# Side-chain swaps in a nanobody against an ABM domain-containing protein

The target was an ABM domain-containing protein from a Pseudomonadales bacterium.

Target sequence: MYKVLVILKVANFDALKEFESKASELMSRYNGKIVKAFETVRNSNGTGEEVHLIEFQDENCFKNYRSDLWHTENKKLRDLAISETEIILNSREKTYP

Starting nanobody, numbered sequentially: EVQLVESGGGLVQAGGSLRLFCAASGFTVSDYGIAWLRQAPGKRREWVALIHEDGDTRYADSVKDRFTISRDNAKNTVSLQMNSLKPEDTAIYFCARSEWFGVDLWGQGTQVTVSS

This is the structural model for those sequences.
Amino acid sequence: MYKVLVILKVANFDALKEFESKASELMSRYNGKIVKAFETVRNSNGTGEEVHLIEFQDENCFKNYRSDLWHTENKKLRDLAISETEIILNSREKTYP
Amino acid sequence: EVQLVESGGGLVQAGGSLRLFCAASGFTVSDYGIAWLRQAPGKRREWVALIHEDGDTRYADSVKDRFTISRDNAKNTVSLQMNSLKPEDTAIYFCARSEWFGVDLWGQGTQVTVSS
Repeated sequence: MYKVLVILKVANFDALKEFESKASELMSRYNGKIVKAFETVRNSNGTGEEVHLIEFQDENCFKNYRSDLWHTENKKLRDLAISETEIILNSREKTYP
Repeated sequence: EVQLVESGGGLVQAGGSLRLFCAASGFTVSDYGIAWLRQAPGKRREWVALIHEDGDTRYADSVKDRFTISRDNAKNTVSLQMNSLKPEDTAIYFCARSEWFGVDLWGQGTQVTVSS
């Protein structure tokens, strides 16, 4: 599995819910999914931060997901939901005793 | 100012070749995905070729083996070499920038016309 960490600065949590519902559907068509989603900050003004672990069958599936024109077509909703995105590629799961 | 400027379009005979250039200013092309898209009259805009930040390239099936996308980091440009051109390649070709998901910057486009 190809694992990616996505760090989001959230501009609007309701818009994020709508966006991620649609994005999850697209991810599944590329053999991907959101494995975990953590709300790490929630500010009183409705902004915040989330960290998502997503995974795809392989790196090619992730690159194909990135290249889908759906992202361009849904940029307005994404920008309403998310102000900044940081991506950490090819992450590995670790366990500590 | 952040912008993309396309050049190299024109009229060419079927079977011929043409090279398009995309010059970036205000940012470094190797920090982004850079794509070529095209729009023929009466059709939806479609992607043609993409070069990722790491240099990996992708092509639409309709242009595979005929078109080559490449990046020149020293000149801060991306080019599209188009060989074995067909009348159905006639379109306005756009250079586009993408960070991770979706296009966030478009060029103005350059016309390519392939005569039979």

All structures and outcomes described here were predicted by computation, and none was measured.

1. The starting nanobody served as the template for V103P. Its Val103, in CDR3, made a backbone hydrogen bond to target Thr72. In the variant, predicted binding was far weaker, and no reliable pose emerged. Proline has no amide hydrogen and restricts the backbone, either of which could have disrupted that bond.

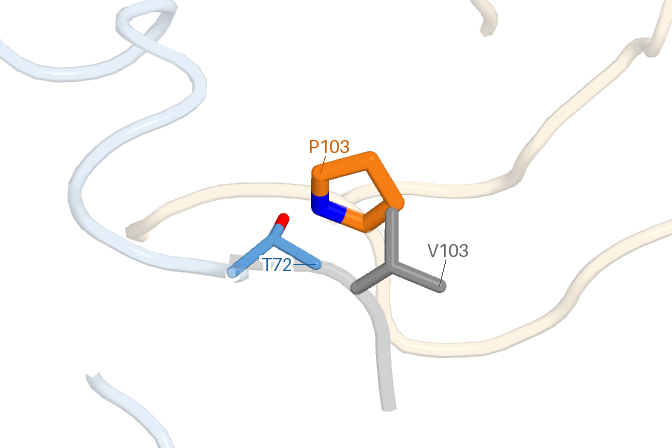
V103P beside target Thr72, with the old side chain gray, the new one orange and target residues blue. Throughout, dashed lines are the polar contacts of just the one model drawn; only those that persist from model to model count as bonds in the text.

2. H52T and E53M were made together in CDR2. His52 had packed against target Lys63 and hydrogen-bonded to Arg66, with which Glu53 formed a salt bridge. The variant showed a large loss in predicted affinity and could not be placed with confidence. Losing the ring, the charge or both may have been responsible.

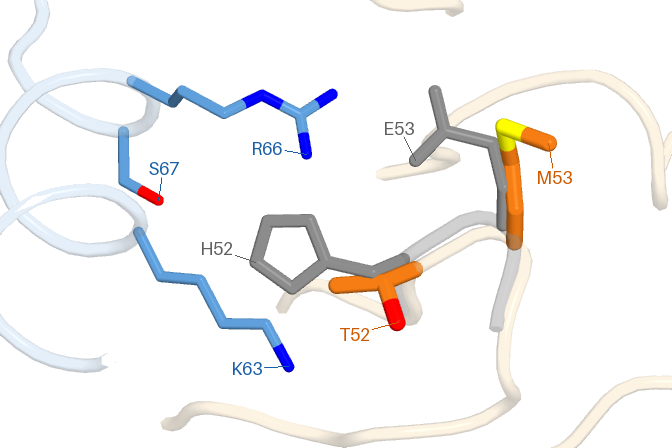
H52T and E53M laid onto the template's pose, near target Lys63, Arg66 and Ser67.

3. F101G and D104A altered CDR3. Phe101 had nestled among target Phe62, Tyr65, Arg66, His71 and Ile87, whereas Asp104 only grazed Lys75. The variant was predicted to associate far less readily, and its pose was uncertain. Removal of the well-packed ring was the likelier cause, although the swaps were not separated.

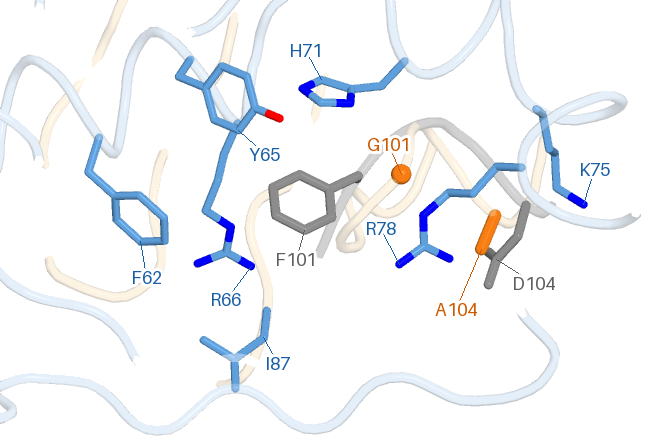
F101G and D104A among target residues including Phe62, Tyr65, His71 and Lys75.

4. F101M alone replaced the ring in that largely aromatic pocket of the target. Following this swap, the nanobody was predicted to bind far more weakly, with no dependable pose. Hydrophobicity was apparently insufficient: a flexible chain cannot reproduce a flat aromatic face.

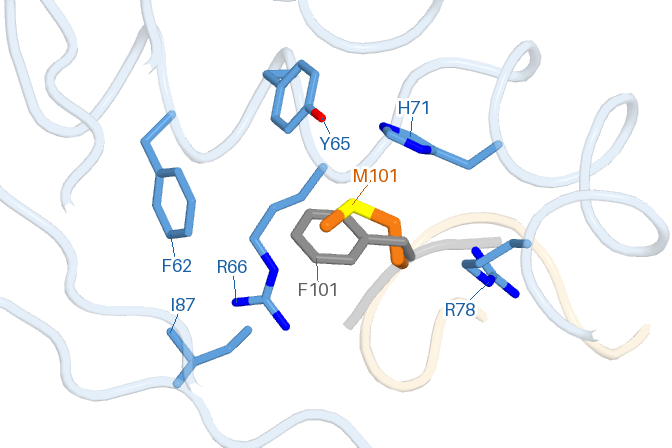
F101M with target Phe62, Tyr65, Arg66, His71, Arg78 and Ile87.

5. L50H changed a CDR2 leucine that only brushed target Ser67. Computed binding came out weaker than for the template, and the pose was unresolved. So marginal a contact did not explain the loss.

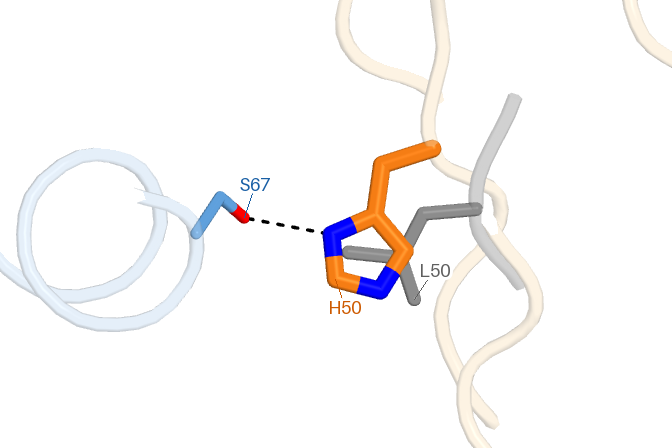
L50H beside target Ser67.

6. F101W put a larger ring where Phe101 had met target Phe62, Tyr65 and their neighbors. The modelled association was far weaker than the template's, without a trustworthy pose. The pocket probably could not accommodate an indole, suggesting that shape mattered as well as aromatic character.

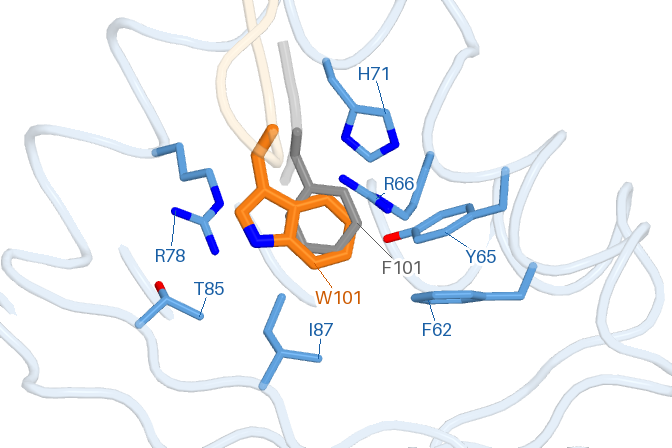
F101W amid target residues including Phe62, Tyr65, His71 and Ile87.

7. W100L replaced a CDR3 tryptophan that lay against target Arg66, Ile87 and Leu89 and hydrogen-bonded to Arg66 through its backbone. The result was a large predicted loss in affinity and an unsettled pose. Leucine was presumably too small to span both the arginine and the hydrophobic strand residues.

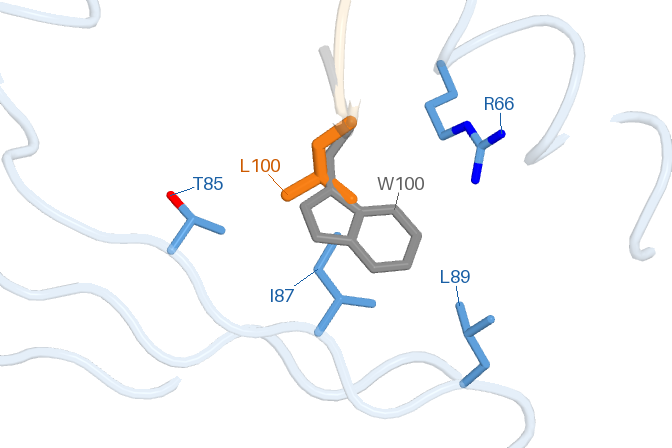
W100L with target Arg66, Thr85, Ile87 and Leu89.

8. D56Y removed a CDR2 salt bridge to target Lys63. The variant was predicted to associate about as readily as the template, which was retained. Tyr56 packed against target Asn60 and Lys63 and hydrogen-bonded to Asn64, while binder Arg58 gave up its contacts with Asn60 and Lys63 and leaned on Asn64. The gains and losses seemed to cancel.

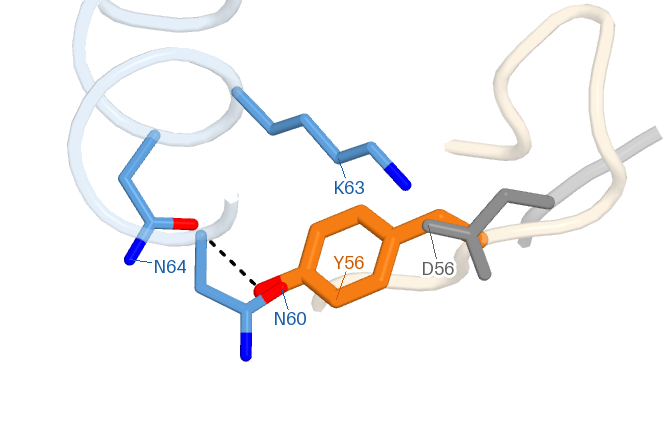
D56Y with target Asn60, Lys63 and Asn64.

9. H52F was paired with S98D. His52 had contacted target Lys63 and Arg66, while Ser98, in CDR3, had no steady partner. Following these swaps, the nanobody was predicted to bind more strongly, and it became the template. Phe52 packed against Lys63 and Arg66, and Asp98 formed a salt bridge with Arg66. Binder Leu50, Trp100 and Phe101 gained packing against target Ser67, Phe62 and Arg78, respectively, although Glu99 and Trp100 lost their backbone bonds to Arg66. Both a ring against long basic side chains and a new charge pair were plausible benefits, so neither swap could take sole credit.

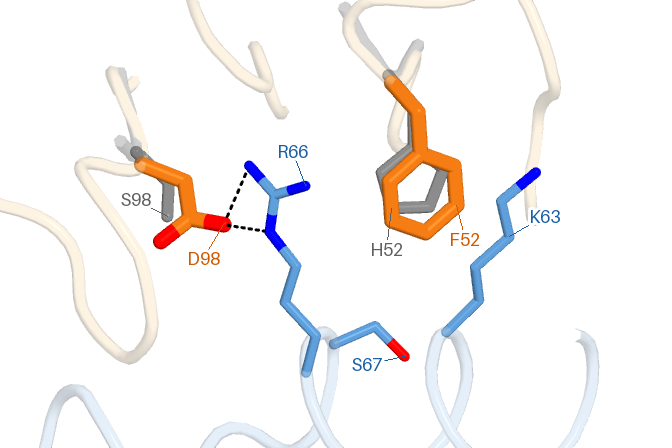
H52F and S98D with target Lys63, Arg66 and Ser67.

10. F52H restored histidine where Phe52 had rested on target Lys63 and Arg66, and D56P removed the salt bridge from Asp56 to Lys63. Computed binding came out far weaker than for the template, with no credible pose. Because histidine had been compatible with the starting pose, distortion of CDR2 by proline was a reasonable but unproven explanation.

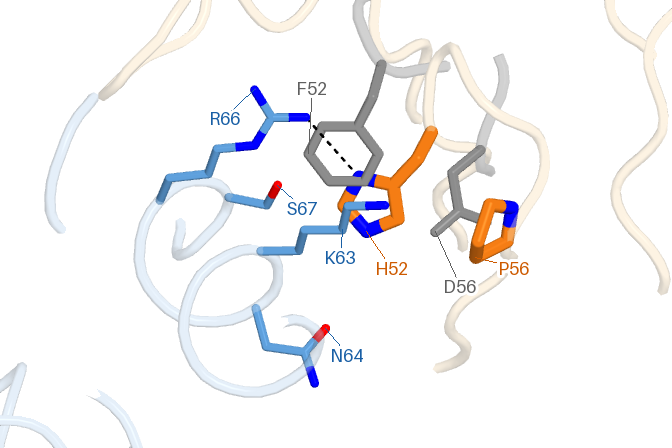
F52H and D56P with target Lys63, Asn64, Arg66 and Ser67.

11. D56M exchanged the same acidic partner of target Lys63 for a neutral chain. Predicted binding was weaker than the template's. Met56 packed against Lys63, and binder Leu37 gained contact with target Leu69, but binder Arg58 and Val103 lost their packing against Lys63 and Thr72, respectively. Unlike tyrosine earlier, methionine offered no hydrogen bond, perhaps leaving the lost salt bridge uncompensated.

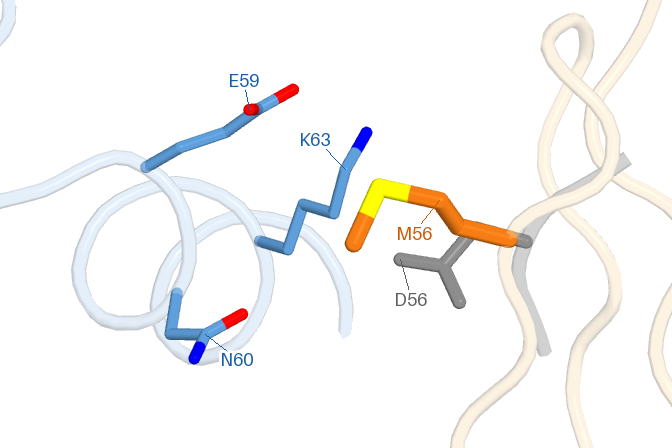
D56M with target Glu59, Asn60 and Lys63.

12. R58Y replaced a CDR2 arginine that hydrogen-bonded to target Asn60 and Asn64 and lay along Lys63. The variant suffered a large loss in computed affinity, and its placement was doubtful. A rigid phenol probably could not match arginine's reach and multiple hydrogen-bond donors.

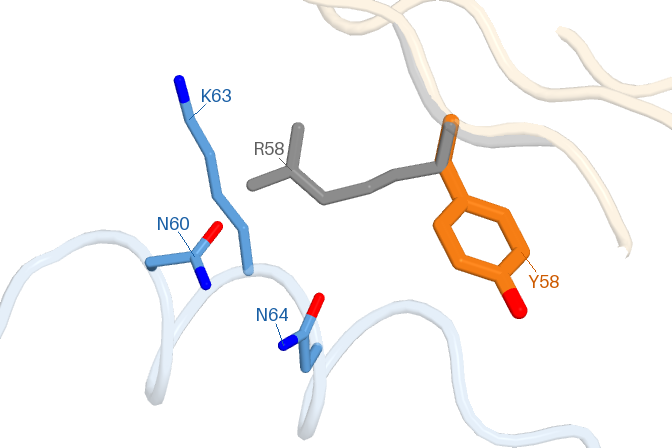
R58Y laid onto the template's pose, near target Asn60, Lys63 and Asn64.

13. F52R and R58S changed both the ring against target Lys63 and Arg66 and the arginine bonded to Asn60 and Asn64. The variant was predicted to associate far less readily, and no convincing pose was found. Arg52 would have faced like charges, while Ser58 was probably too short to reach the asparagines; either could have done the damage.

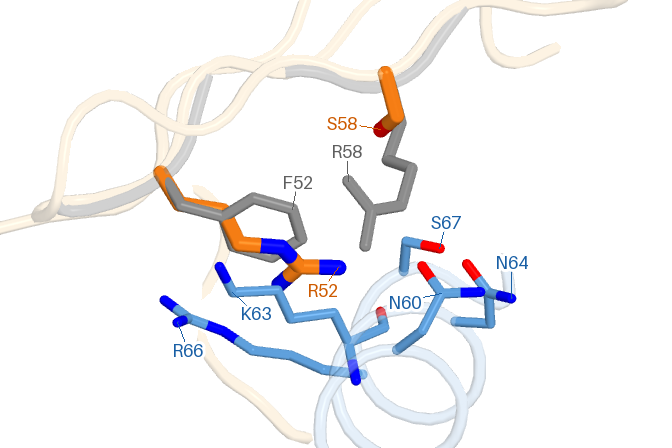
F52R and R58S laid onto the template's pose, near target Asn60, Lys63, Asn64, Arg66 and Ser67.

14. D98Q neutralized the aspartate paired with target Arg66. Following this swap, the nanobody was predicted to bind more strongly, and the variant became the template. Gln98 hydrogen-bonded to the backbone of Arg66, and binder Glu99 and Trp100 regained their own backbone bonds to that residue, although Trp100 lost contact with target Phe62. This network apparently outweighed the salt bridge, perhaps because binder Glu53 already offered Arg66 a negative charge.

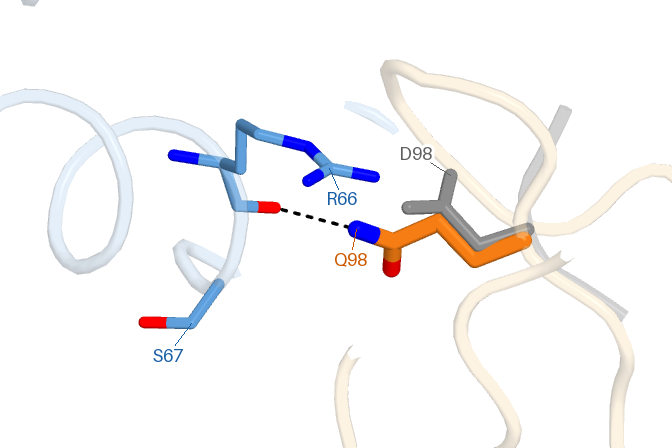
D98Q with target Arg66 and Ser67.

15. F52V and F101L substituted aliphatic side chains for the ring against target Lys63 and Arg66 and the ring in the Phe62–Tyr65 pocket. Modelled binding came out far weaker than for the template, with an indeterminate pose. The result agreed with earlier losses at position 101, but the contribution of Val52 could not be separated.

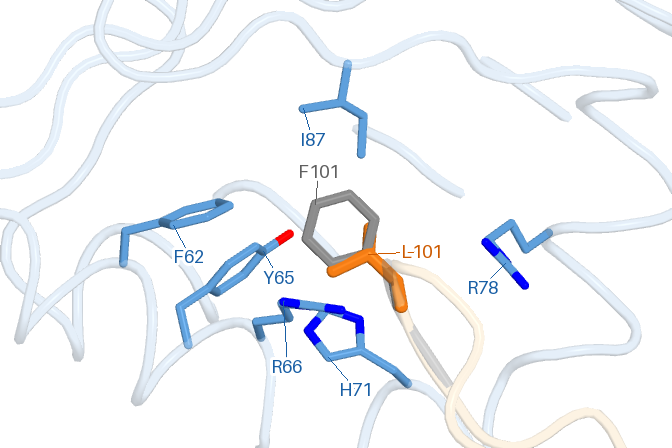
F101L with target Phe62, Tyr65, Arg66, His71, Arg78 and Ile87.

16. L50Y enlarged the leucine that by now packed against target Ser67. Predicted binding was stronger than the template's, and the swap was carried forward. Tyr50 packed against the same serine, so no new partner explained the gain. Its broad ring may have fitted more snugly; the smaller, more polar histidine had fared poorly, though in an earlier template.

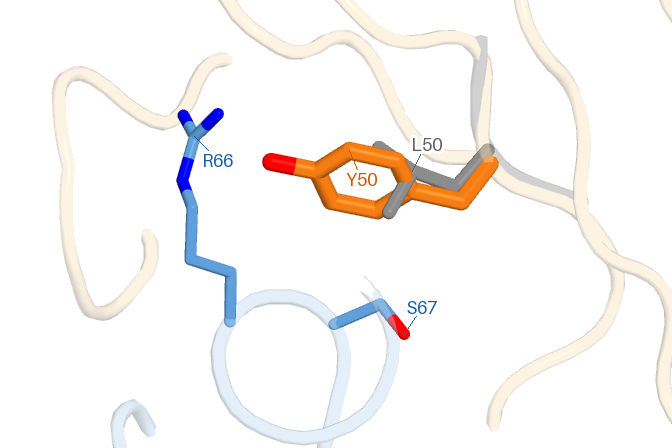
L50Y with target Arg66 and Ser67.

17. F52Y added a hydroxyl to the ring against target Lys63 and Arg66, while D56N neutralized the aspartate paired with Lys63. The variant showed a loss in predicted affinity. Tyr52 packed against target Lys63 and Ser67, hydrogen-bonding to the backbone of the former and to the latter, but no longer rested on Arg66. Asn56 only skimmed Lys63, and binder Arg58 traded its bond to target Asn60 for one to Ser67. The new bonds apparently did not repay the lost interactions, though neither swap was isolated.

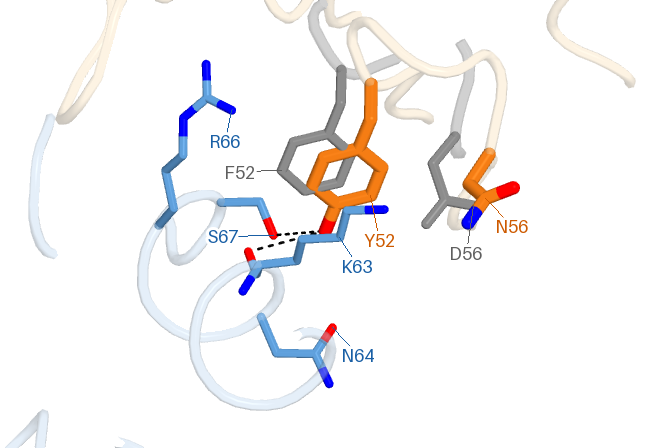
F52Y and D56N with target Lys63, Asn64, Arg66 and Ser67.

18. Q98L replaced the amide that hydrogen-bonded to the backbone of target Arg66. The variant was predicted to associate less readily than the template. Leu98 found no steady partner, and binder Glu99 lost its backbone bond to Arg66. The glutamine's value therefore seemed to lie in hydrogen bonding rather than bulk.

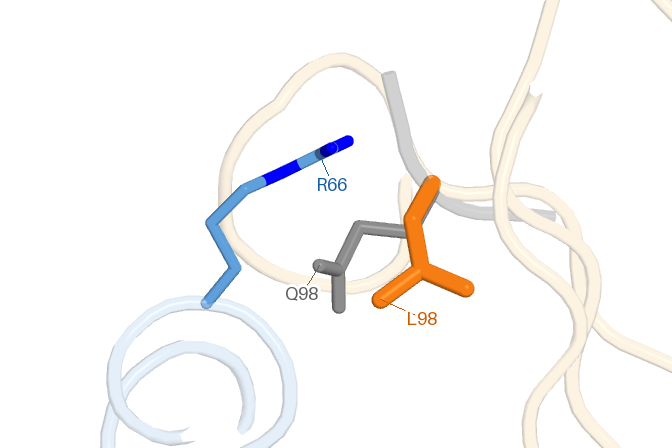
Q98L beside target Arg66.

The best design was variant 16, which carried L50Y, H52F and S98Q relative to the start. It had a confidently modelled interface and was predicted to bind far more strongly than the starting nanobody.

Final sequence: EVQLVESGGGLVQAGGSLRLFCAASGFTVSDYGIAWLRQAPGKRREWVAYIFEDGDTRYADSVKDRFTISRDNAKNTVSLQMNSLKPEDTAIYFCARQEWFGVDLWGQGTQVTVSS

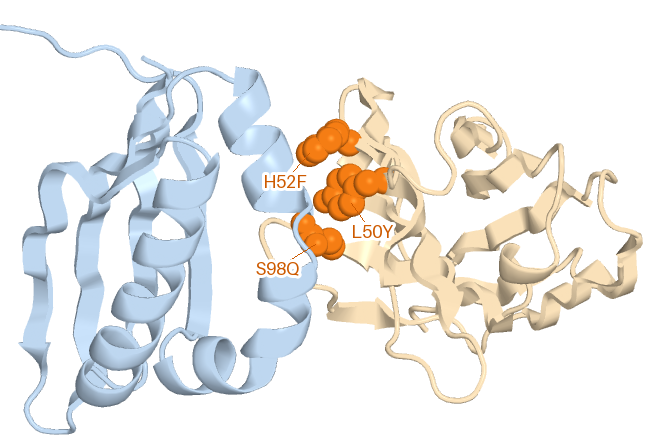
The final complex, with the target pale blue, the nanobody pale orange and the side chains that differ from the start as orange spheres.

Against this target, the predictions favored a binder organized around target Arg66 and the neighboring aromatic pocket. In CDR3, they favored phenylalanine at 101 to fill that pocket, tryptophan at 100 to cover target Arg66, Ile87 and Leu89, and glutamine at 98 to bond with the Arg66 backbone. In CDR2, they favored tyrosine at 50 against target Ser67 and arginine at 58 for Asn60 and Asn64. Phenylalanine at 52 and glutamate at 53 complemented the target's basic Lys63 and Arg66, although neither was tested alone. Position 56 suited aspartate paired with Lys63, with tyrosine about equal in the starting background.

The predictions disfavored smaller, more flexible or larger replacements for binder Phe101, leucine at 98 or 100, histidine at 50, methionine at 56, tyrosine at 58 and proline at 103, where the backbone met target Thr72. Paired swaps also cautioned, less conclusively, against proline at 56 and a positive charge at 52.